Sequence changes in a nanobody designed against a U-box domain-containing protein

The target was a eukaryotic U-box domain-containing protein.

Target sequence: EPPDDFFCPITTEVMSEPVMAADGQSYERSAIERWLATKSTSPLTGEALENTGLFPNYSLRRMIRQWQE

Starting nanobody, numbered sequentially along the chain: EVQLVESGGGLVQAGGSLRLFCAASGFKFRIRNVAWLRQAPGKRREWVADIRLGDITFYADSVKDRFTISRDNAKNTVSLQMNSLKPEDTAIYFCARVKNLYGFALGDDEEGVDYWGQGTQVTVSS

Computed backbone of the complex, before any changes:
């Protein structure tokens, strides 16, 4: 069973392209991009995000890919 | 198979308290978002509260500070403690598993919910 950290808080599915948002949480890239198209809040906390920047989470992506192999 | 079974409904006088329970099975409970919604006679179903990954909780303004949602991951249950009940709280209360946050955050409960319980009646008399 995958670790809890592998699941996107928005979709509740294992992420394939995890990106970190300003709230310090990782999300599936397509999911958080869709969220930010209409909102500027954290999907998890509801608090306003300081910015809408997204940074690839390469270590998490590597761990997820290794679990799937 | 996914199942959500509500319990704890009943008749209570205004100002009283009631605790609802939702027993969940058939899915990875710890990582899923679960919500309570309610439907008063003749009205549309409305969101009441939800609990999200990390046990972060959200409440409708009409119930804030009176209701508390919580969950027990060991027992796969979500509960709703309802205090200071008013006649306006009379409704059928449904436990729901959130499919994704998009539809839920946009106010379309059917798009954002993938499984519903059967509901439990709460009646608050004056």
């Amino acid at each position: 069973e995958p670790p809890d950290d592998f699941f996107c808080p928005i979709t509740t599915e294992v992420m394939s392209e995890p990106v970190m948002a300003a709230d310090g949480q990782s999300y599936e890239r397509s999911a958080i991009e869709r969220w930010l198209a209409t909102k500027s809040t954290s999907p998890l906390t509801g608090e306003a995000l300081e910015n809408t920047g997204l940074f690839p989470n390469y270590s998490l992506r590597r761990m997820i890919r290794q679990w799937q192999e | 198979e996914v199942q959500l079974v509500e319990s704890g409904g009943g008749l209570v006088q205004a100002g009283g308290s009631l605790r609802l329970f939702c027993a969940a099975s058939g899915f990875k409970f710890r990582i899923r978002n679960v919500a309570w919604l309610r439907q008063a006679p003749g009205k549309r179903r409305e969101w009441v509260a939800d609990i999200r990954l990390g046990d972060i909780t959200f409440y409708a303004d009409s119930v804030k500070d009176r209701f508390t949602i919580s969950r027990d991951n060991a027992k796969n249950t979500v509960s709703l403690q309802m205090n200071s009940l008013k006649p306006e709280d009379t409704a059928i209360y449904f436990c729901a598993r959130v499919k994704n946050l998009y539809g839920f955050a946009l106010g379309d409960d059917e798009e954002g919910v993938d499984y519903w319980g059967q509901g439990t009646q709460v009646t608050v008399s004056s």

The structures and binding outcomes described here are all predictions, with no experimental measurements behind them.

The first mutant, I31->N + L101->W, was disfavored by the calculation relative to the starting nanobody. Binder I31 in CDR1 had rested against target D4 and F7, while L101 in CDR3 had packed against target I10 and shared a backbone hydrogen bond with it. The mutant could not be placed reliably on the target. Lost nonpolar contact at 31 or excess bulk at 101 could have been responsible.

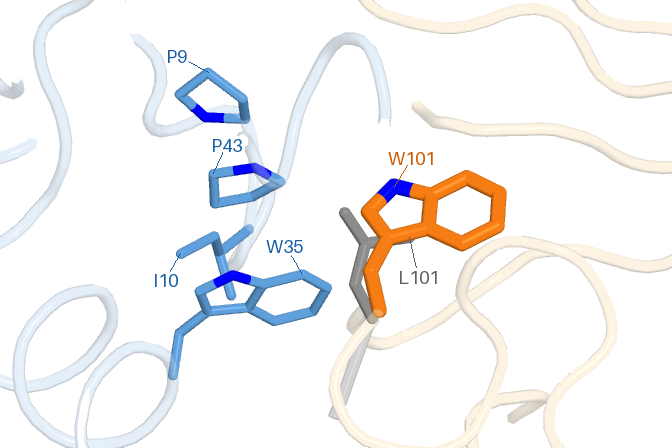
L101->W near target P9, I10, W35 and P43, with the old side chain in gray, the new one in orange and target residues in blue. In every panel, a dashed line is a polar contact in that particular model; the text counts only contacts that most of the models share.

The predicted effect of I31->P + L101->T was negative. No dependable binding mode replaced the original contacts with target D4, F7 and I10. Threonine is shorter and more polar than leucine and may have covered target I10 poorly, although this pair did not separate its effect from the proline's.

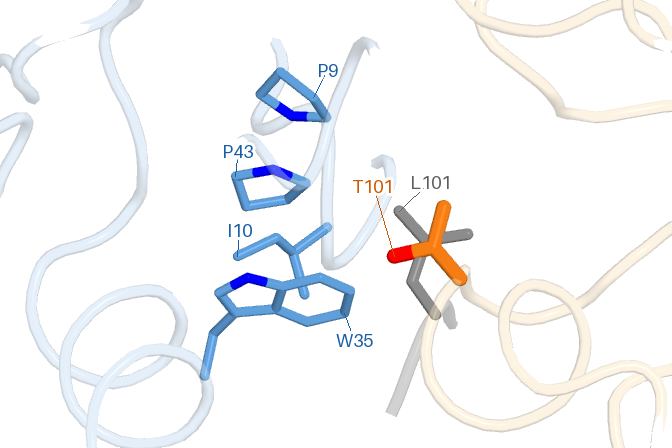
L101->T beside target P9, I10, W35 and P43.

R52->G + K99->R was predicted to diminish binding. Binder R52 in CDR2 had donated a hydrogen bond to the backbone of target P43, whereas K99 in CDR3 had only grazed target T11 and T12. The mutant's placement was uncertain. Glycine has no side chain to supply that bond, making position 52 the likelier cause.

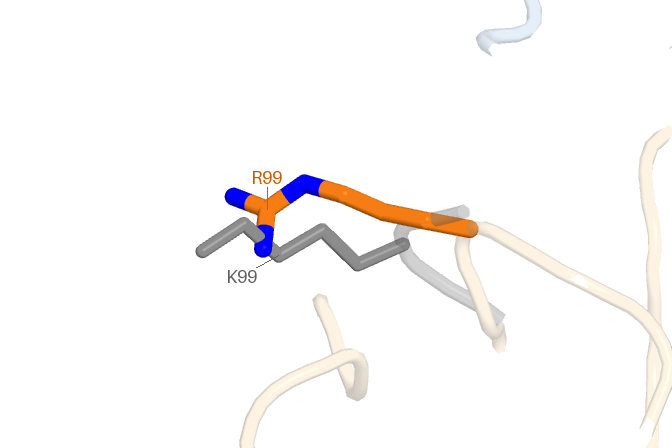
K99->R, with the mutant laid onto the earlier design's pose and no target residue near enough to draw.

I31->P + Y102->F came out level with the running best. Binder P31 retained contact with target F7 but not D4. In CDR3, F102 lost the tyrosine's hydrogen bond to the backbone of target A31, kept its packing against I10, A31 and R34, and added W35. Binder E111 also gained a salt bridge to target R34. The tolerance of proline here suggested that threonine had caused the loss in the second mutant.

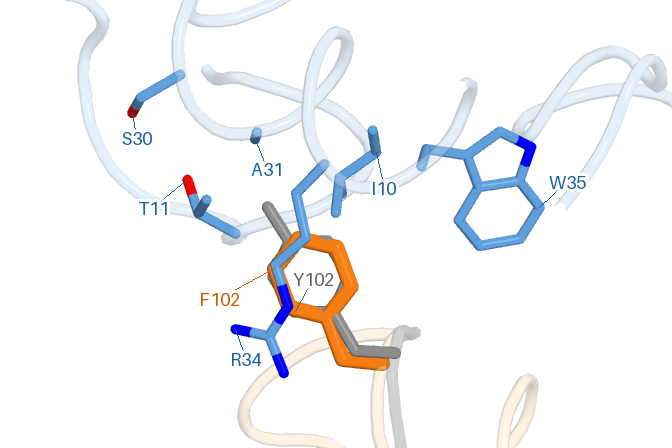
Y102->F among target I10, A31, R34 and W35.

N100->S left the prediction essentially unchanged. Binder N100 in CDR3 had brushed target I10 and T11, and serine brushed only I10. Elsewhere, binder E111 formed a salt bridge with target R34 while binder Y102 lost its packing against target I10. Exchanging small, neutral polar residues at this marginal contact apparently mattered little.

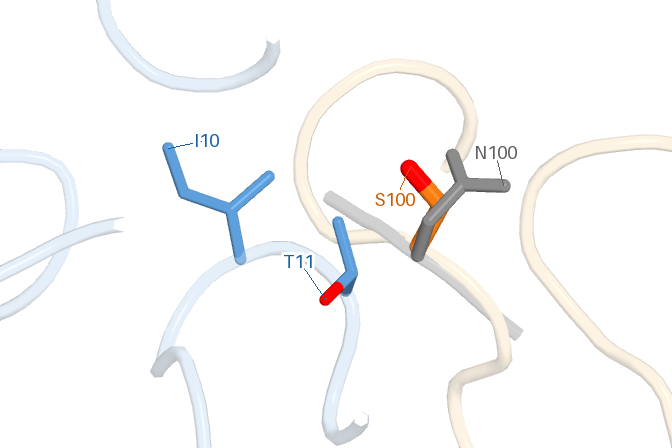
N100->S next to target I10 and T11.

The N33->R mutant was expected to be a weaker binder. Binder N33 in CDR1 had made only glancing contact with target P9, yet with arginine no reliable complex was obtained. The space beside this target loop may have been too tight for a long, charged side chain.

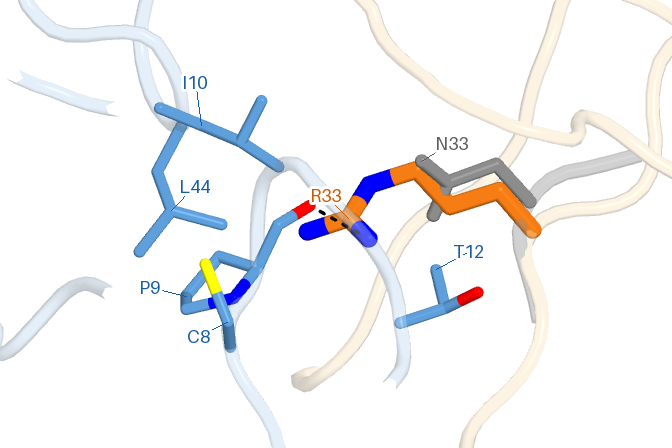
N33->R facing target C8, P9, I10, T12 and L44.

Y102->F on its own had a neutral predicted effect. The ring again lay against target I10, A31 and R34 and reached W35, while the hydrogen bond to the A31 backbone disappeared with the hydroxyl. Either that bond contributed little or the added aromatic contact compensated for it.

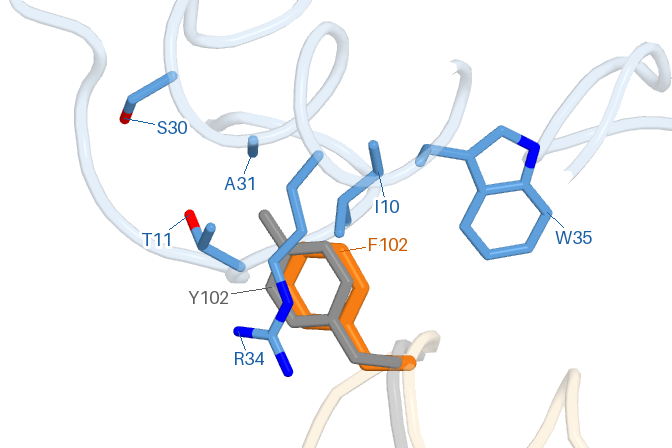
Y102->F with target I10, A31, R34 and W35.

F58->V + N100->D was neither favored nor disfavored by the calculation. Binder F58 in CDR2 had covered target T45 and G46, and the smaller valine merely skimmed L44 and T45. Binder D100 remained peripheral, just reaching target I10. The aromatic ring at 58 therefore seemed dispensable, unless the aspartate had masked its loss.

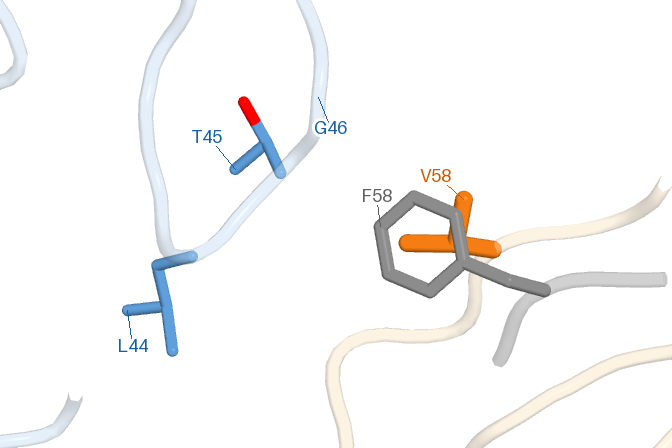
F58->V near target L44, T45 and G46.

With K99->N + Y102->V, predicted binding stayed about the same. Binder N99, like the lysine, made only faint contact around target T11 and T12. Valine at 102 gave up the tyrosine's interactions with target I10, A31 and R34 and settled against W35. A smaller nonpolar group appeared sufficient there in this background.

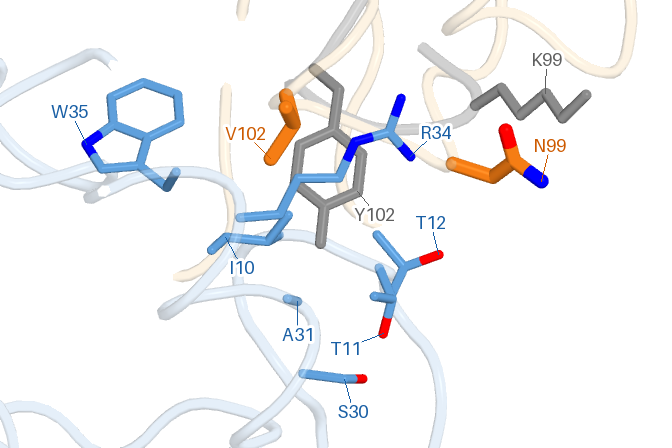
K99->N + Y102->V near target I10, T11, T12, A31, R34 and W35.

R32->P + R52->N came out behind in the prediction. Binder R32 in CDR1 had packed against and hydrogen-bonded to target T12, and binder R52 had reached the backbone of target P43. The mutant had no well-defined position on the target. Proline may have distorted CDR1, and asparagine may have been too short to replace R52, whose removal had also accompanied an earlier loss.

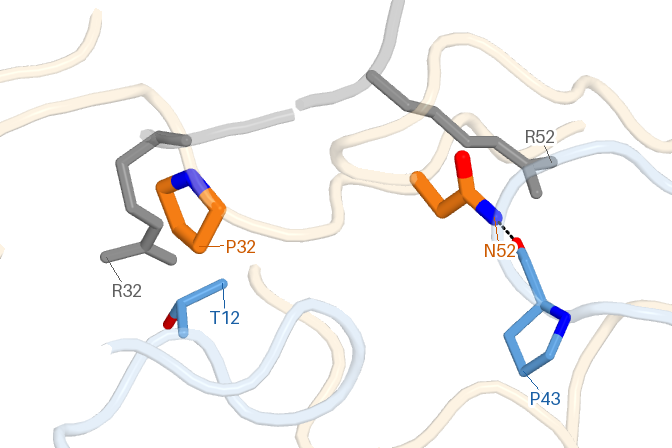
R32->P + R52->N with target T12 and P43.

F58->R made no appreciable difference to the prediction. Arginine kept the packing against target T45, presumably through its aliphatic stem, but not that against G46. This supported the view that binder position 58 did not need a ring.

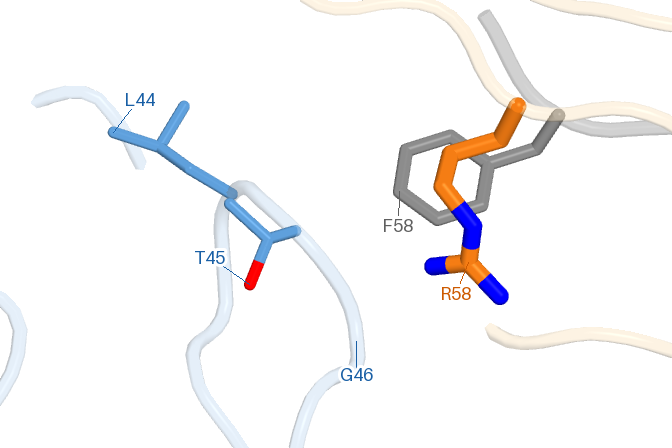
F58->R alongside target L44, T45 and G46.

F29->H + N100->D was predicted to boost binding and replaced the starting nanobody as the running best. Binder F29 in CDR1 had lacked any persistent target contact, whereas histidine packed against target P2 and F7. Binder D100 formed a salt bridge with target R34, which the neutral asparagine could not do, and binder Y102 traded target I10 for K39. The same aspartate had made no such bridge when paired with F58->V, so the two changes may have cooperated by shifting how the nanobody sat.

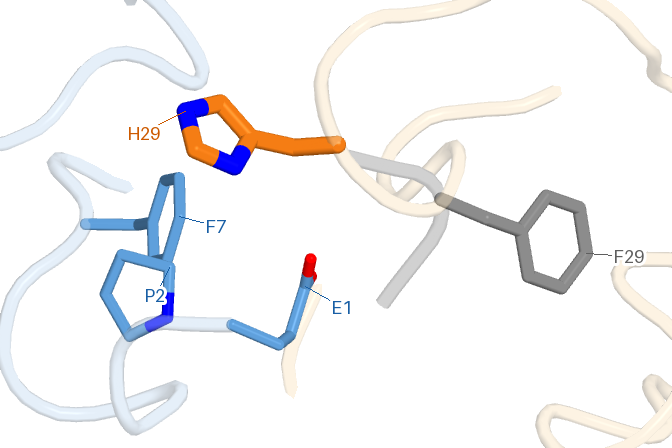
F29->H near target E1, P2 and F7, with the parent binder laid onto the mutant's pose.

G54->Y was favored by the calculation and was carried forward. Binder G54 in CDR2 had made no lasting contact, but tyrosine hydrogen-bonded to target D5 and lay against L44. As the only change, it accounted for the gain, probably because a ring tipped with a hydroxyl could serve both a nonpolar side chain and a nearby carboxylate.

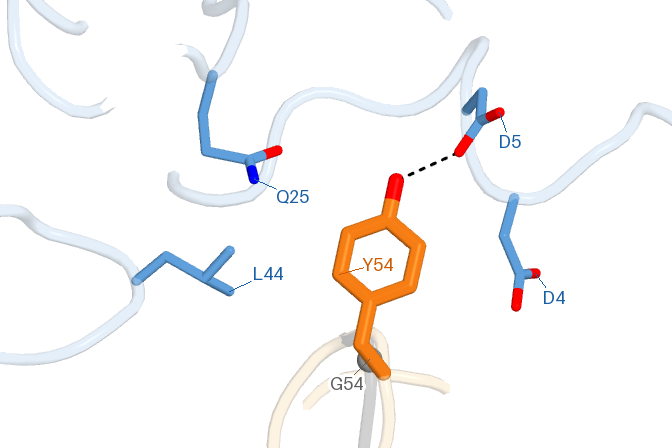
G54->Y among target D4, D5, Q25 and L44.

For Y102->R, the predicted effect was negative. In the running best, binder Y102 packed against target R34, W35 and K39 and hydrogen-bonded to T38. Arginine kept only a slight contact with W35. Its positive charge was probably unwelcome near target R34 and K39, consistent with the earlier tolerance of uncharged phenylalanine and valine.

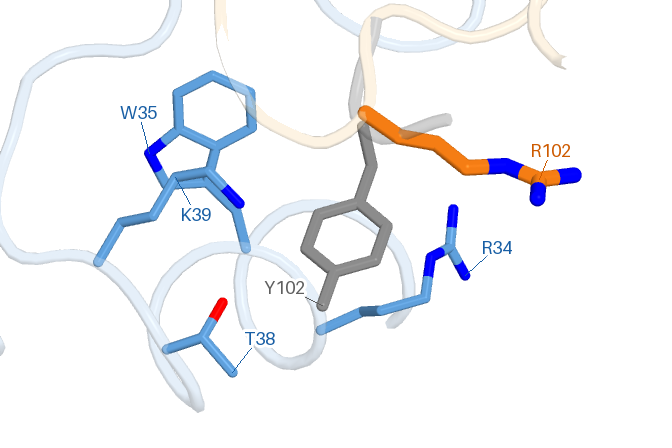
Y102->R beside target R34, W35, T38 and K39.

I56->V + L106->N came out ahead in the prediction and became the running best. In CDR2, valine preserved the isoleucine's packing against target L44. In CDR3, binder L106 had scarcely reached target K39, whereas asparagine formed a hydrogen bond with it. A polar partner for the lysine was a plausible source of the gain, though neither change was tested alone.

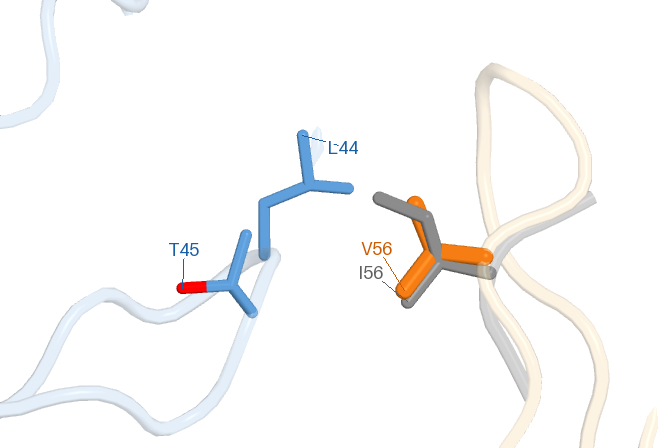
I56->V next to target L44 and T45.

The I31->P + F58->K + G103->D mutant was expected to be a stronger binder, and all three changes were retained. Binder position 31 now made no stable contact as either residue. Binder K58 kept the packing against target T45 and added a hydrogen bond to its backbone, while D103 in CDR3 formed a salt bridge with target R34 where glycine had offered no steady contact. Binder R52 gained a hydrogen bond to the backbone of target L44, but binder L101 lost target P43 and binder E111 lost its bridge to target R34. The new polar contacts may together have outweighed these losses.

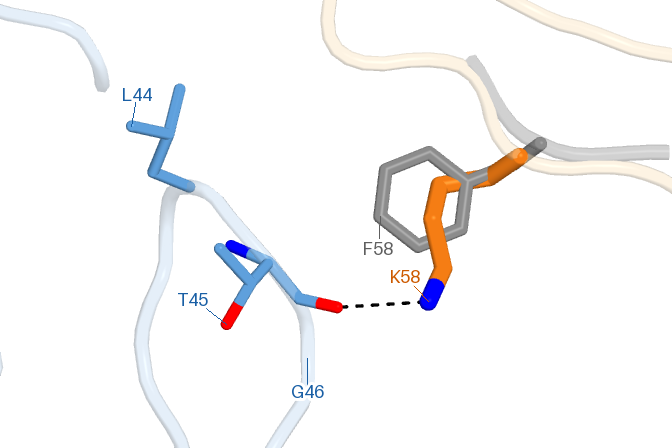
F58->K near target L44, T45 and G46.

L101->M was on a par with the running best in the prediction. Methionine reproduced both the packing and the backbone hydrogen bond with target I10. At target T12, binder K99 gained a backbone hydrogen bond and binder R32 lost its packing. A flexible nonpolar side chain of about leucine's size seemed to fit where tryptophan and threonine may not have.

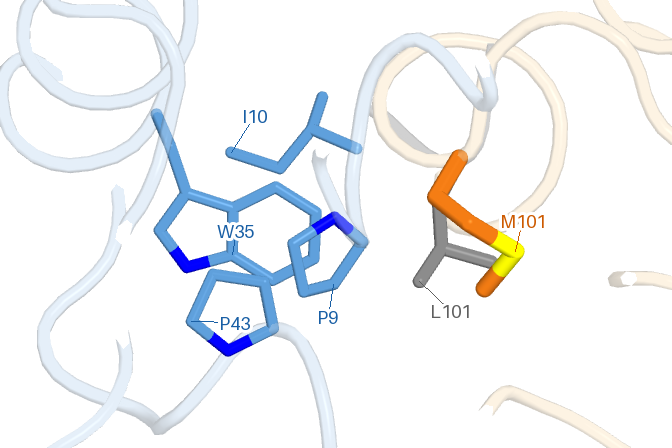
L101->M among target P9, I10, W35 and P43.

R32->Y + N33->S + V98->E was predicted to diminish binding sharply. Binder R32 had formed salt bridges with target E1 and D4, hydrogen-bonded to the P2 backbone and packed against F7 and T12. Tyrosine managed only a hydrogen bond to D4 and packing against D4 and F7. Binder S33 lost the asparagine's bond to the backbone of target P9 and most of its contact with T12, while position 98 in CDR3 stayed marginal. Binder R30, L53 and Y102 also lost interactions with target E1, F7 and T38, respectively. Removing a positive charge from beside the target's acidic N-terminal segment was a likely cause, although the other changes may have contributed.

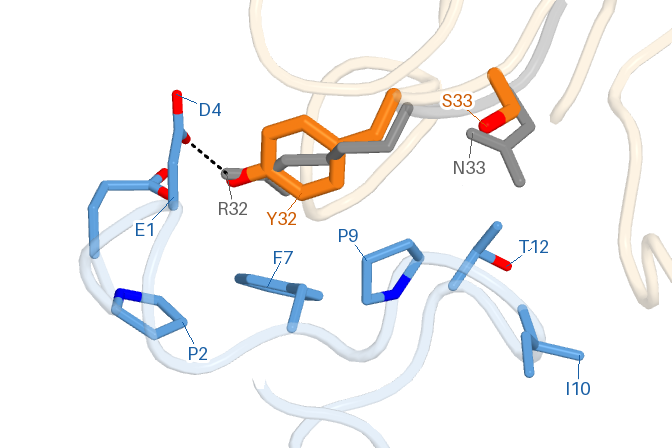
R32->Y + N33->S near target E1, P2, D4, F7, P9 and T12.

The predicted effect of Y102->F + G112->A was neutral, and the running best was kept. Binder F102 maintained the packing against target R34, W35 and K39 without the hydrogen bond to T38. Binder position 112 in CDR3 had no consistent contact before or after, and binder K58 lost its packing against target T45. Once more, the hydroxyl at 102 appeared optional.

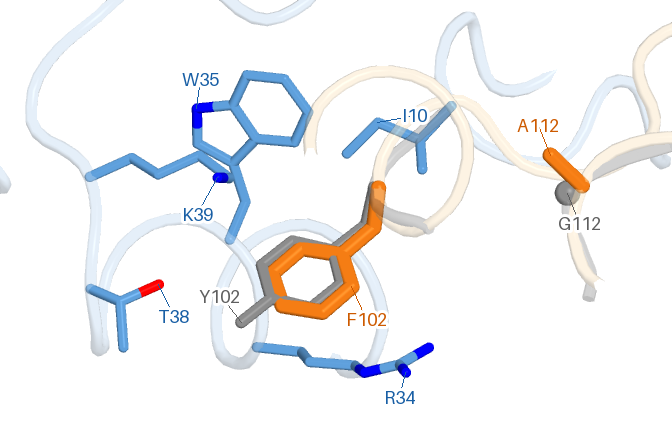
Y102->F + G112->A with target I10, R34, W35, T38 and K39.

The best design overall carried F29->H + I31->P + G54->Y + I56->V + F58->K + N100->D + G103->D + L106->N. It came out far ahead of the starting nanobody in the prediction, with a confidently modelled interface.

Its sequence was: EVQLVESGGGLVQAGGSLRLFCAASGFKHRPRNVAWLRQAPGKRREWVADIRLYDVTKYADSVKDRFTISRDNAKNTVSLQMNSLKPEDTAIYFCARVKDLYDFANGDDEEGVDYWGQGTQVTVSS

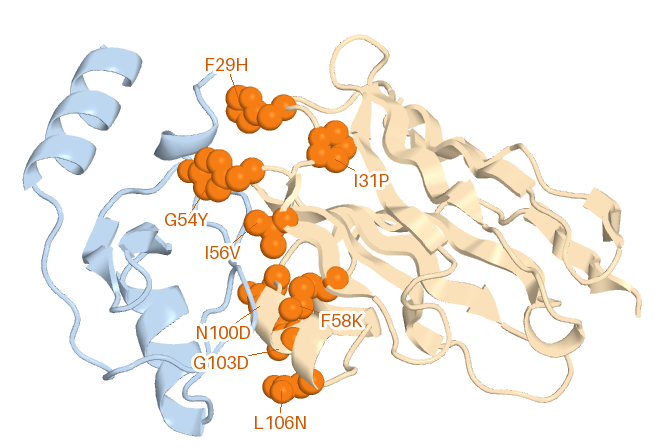
The whole final complex, with the target in pale blue, the binder in pale orange and side chains that differ from the start as orange spheres.

Overall, the predictions favored a binder that matched the target's charged patches around a nonpolar center. In CDR1, this meant arginines at 30 and 32 facing target E1, with R32 also reaching D4, along with histidine at 29 against target P2 and F7 and a compact asparagine at 33 beside the target's P9 backbone. In CDR2, the favored design used long hydrogen-bond donors at 52 and 58 for the backbone of target P43 to T45, although 58 was permissive. It also placed leucine at 53 against target F7 and P9, an aliphatic residue at 56 against target L44, and tyrosine at 54 between target D5 and L44, the only gain traced to a single change.

In CDR3, the predictions favored leucine or methionine at 101 against target I10, an uncharged, largely nonpolar residue at 102 joining A105 against target W35, aspartates at 100 and 103 for target R34, and asparagine at 106 for target K39. They disfavored arginine at binder positions 33 and 102. On the less direct evidence of combined changes, they also argued against removing binder R32 or R52 and against placing a very bulky or a small polar residue at 101.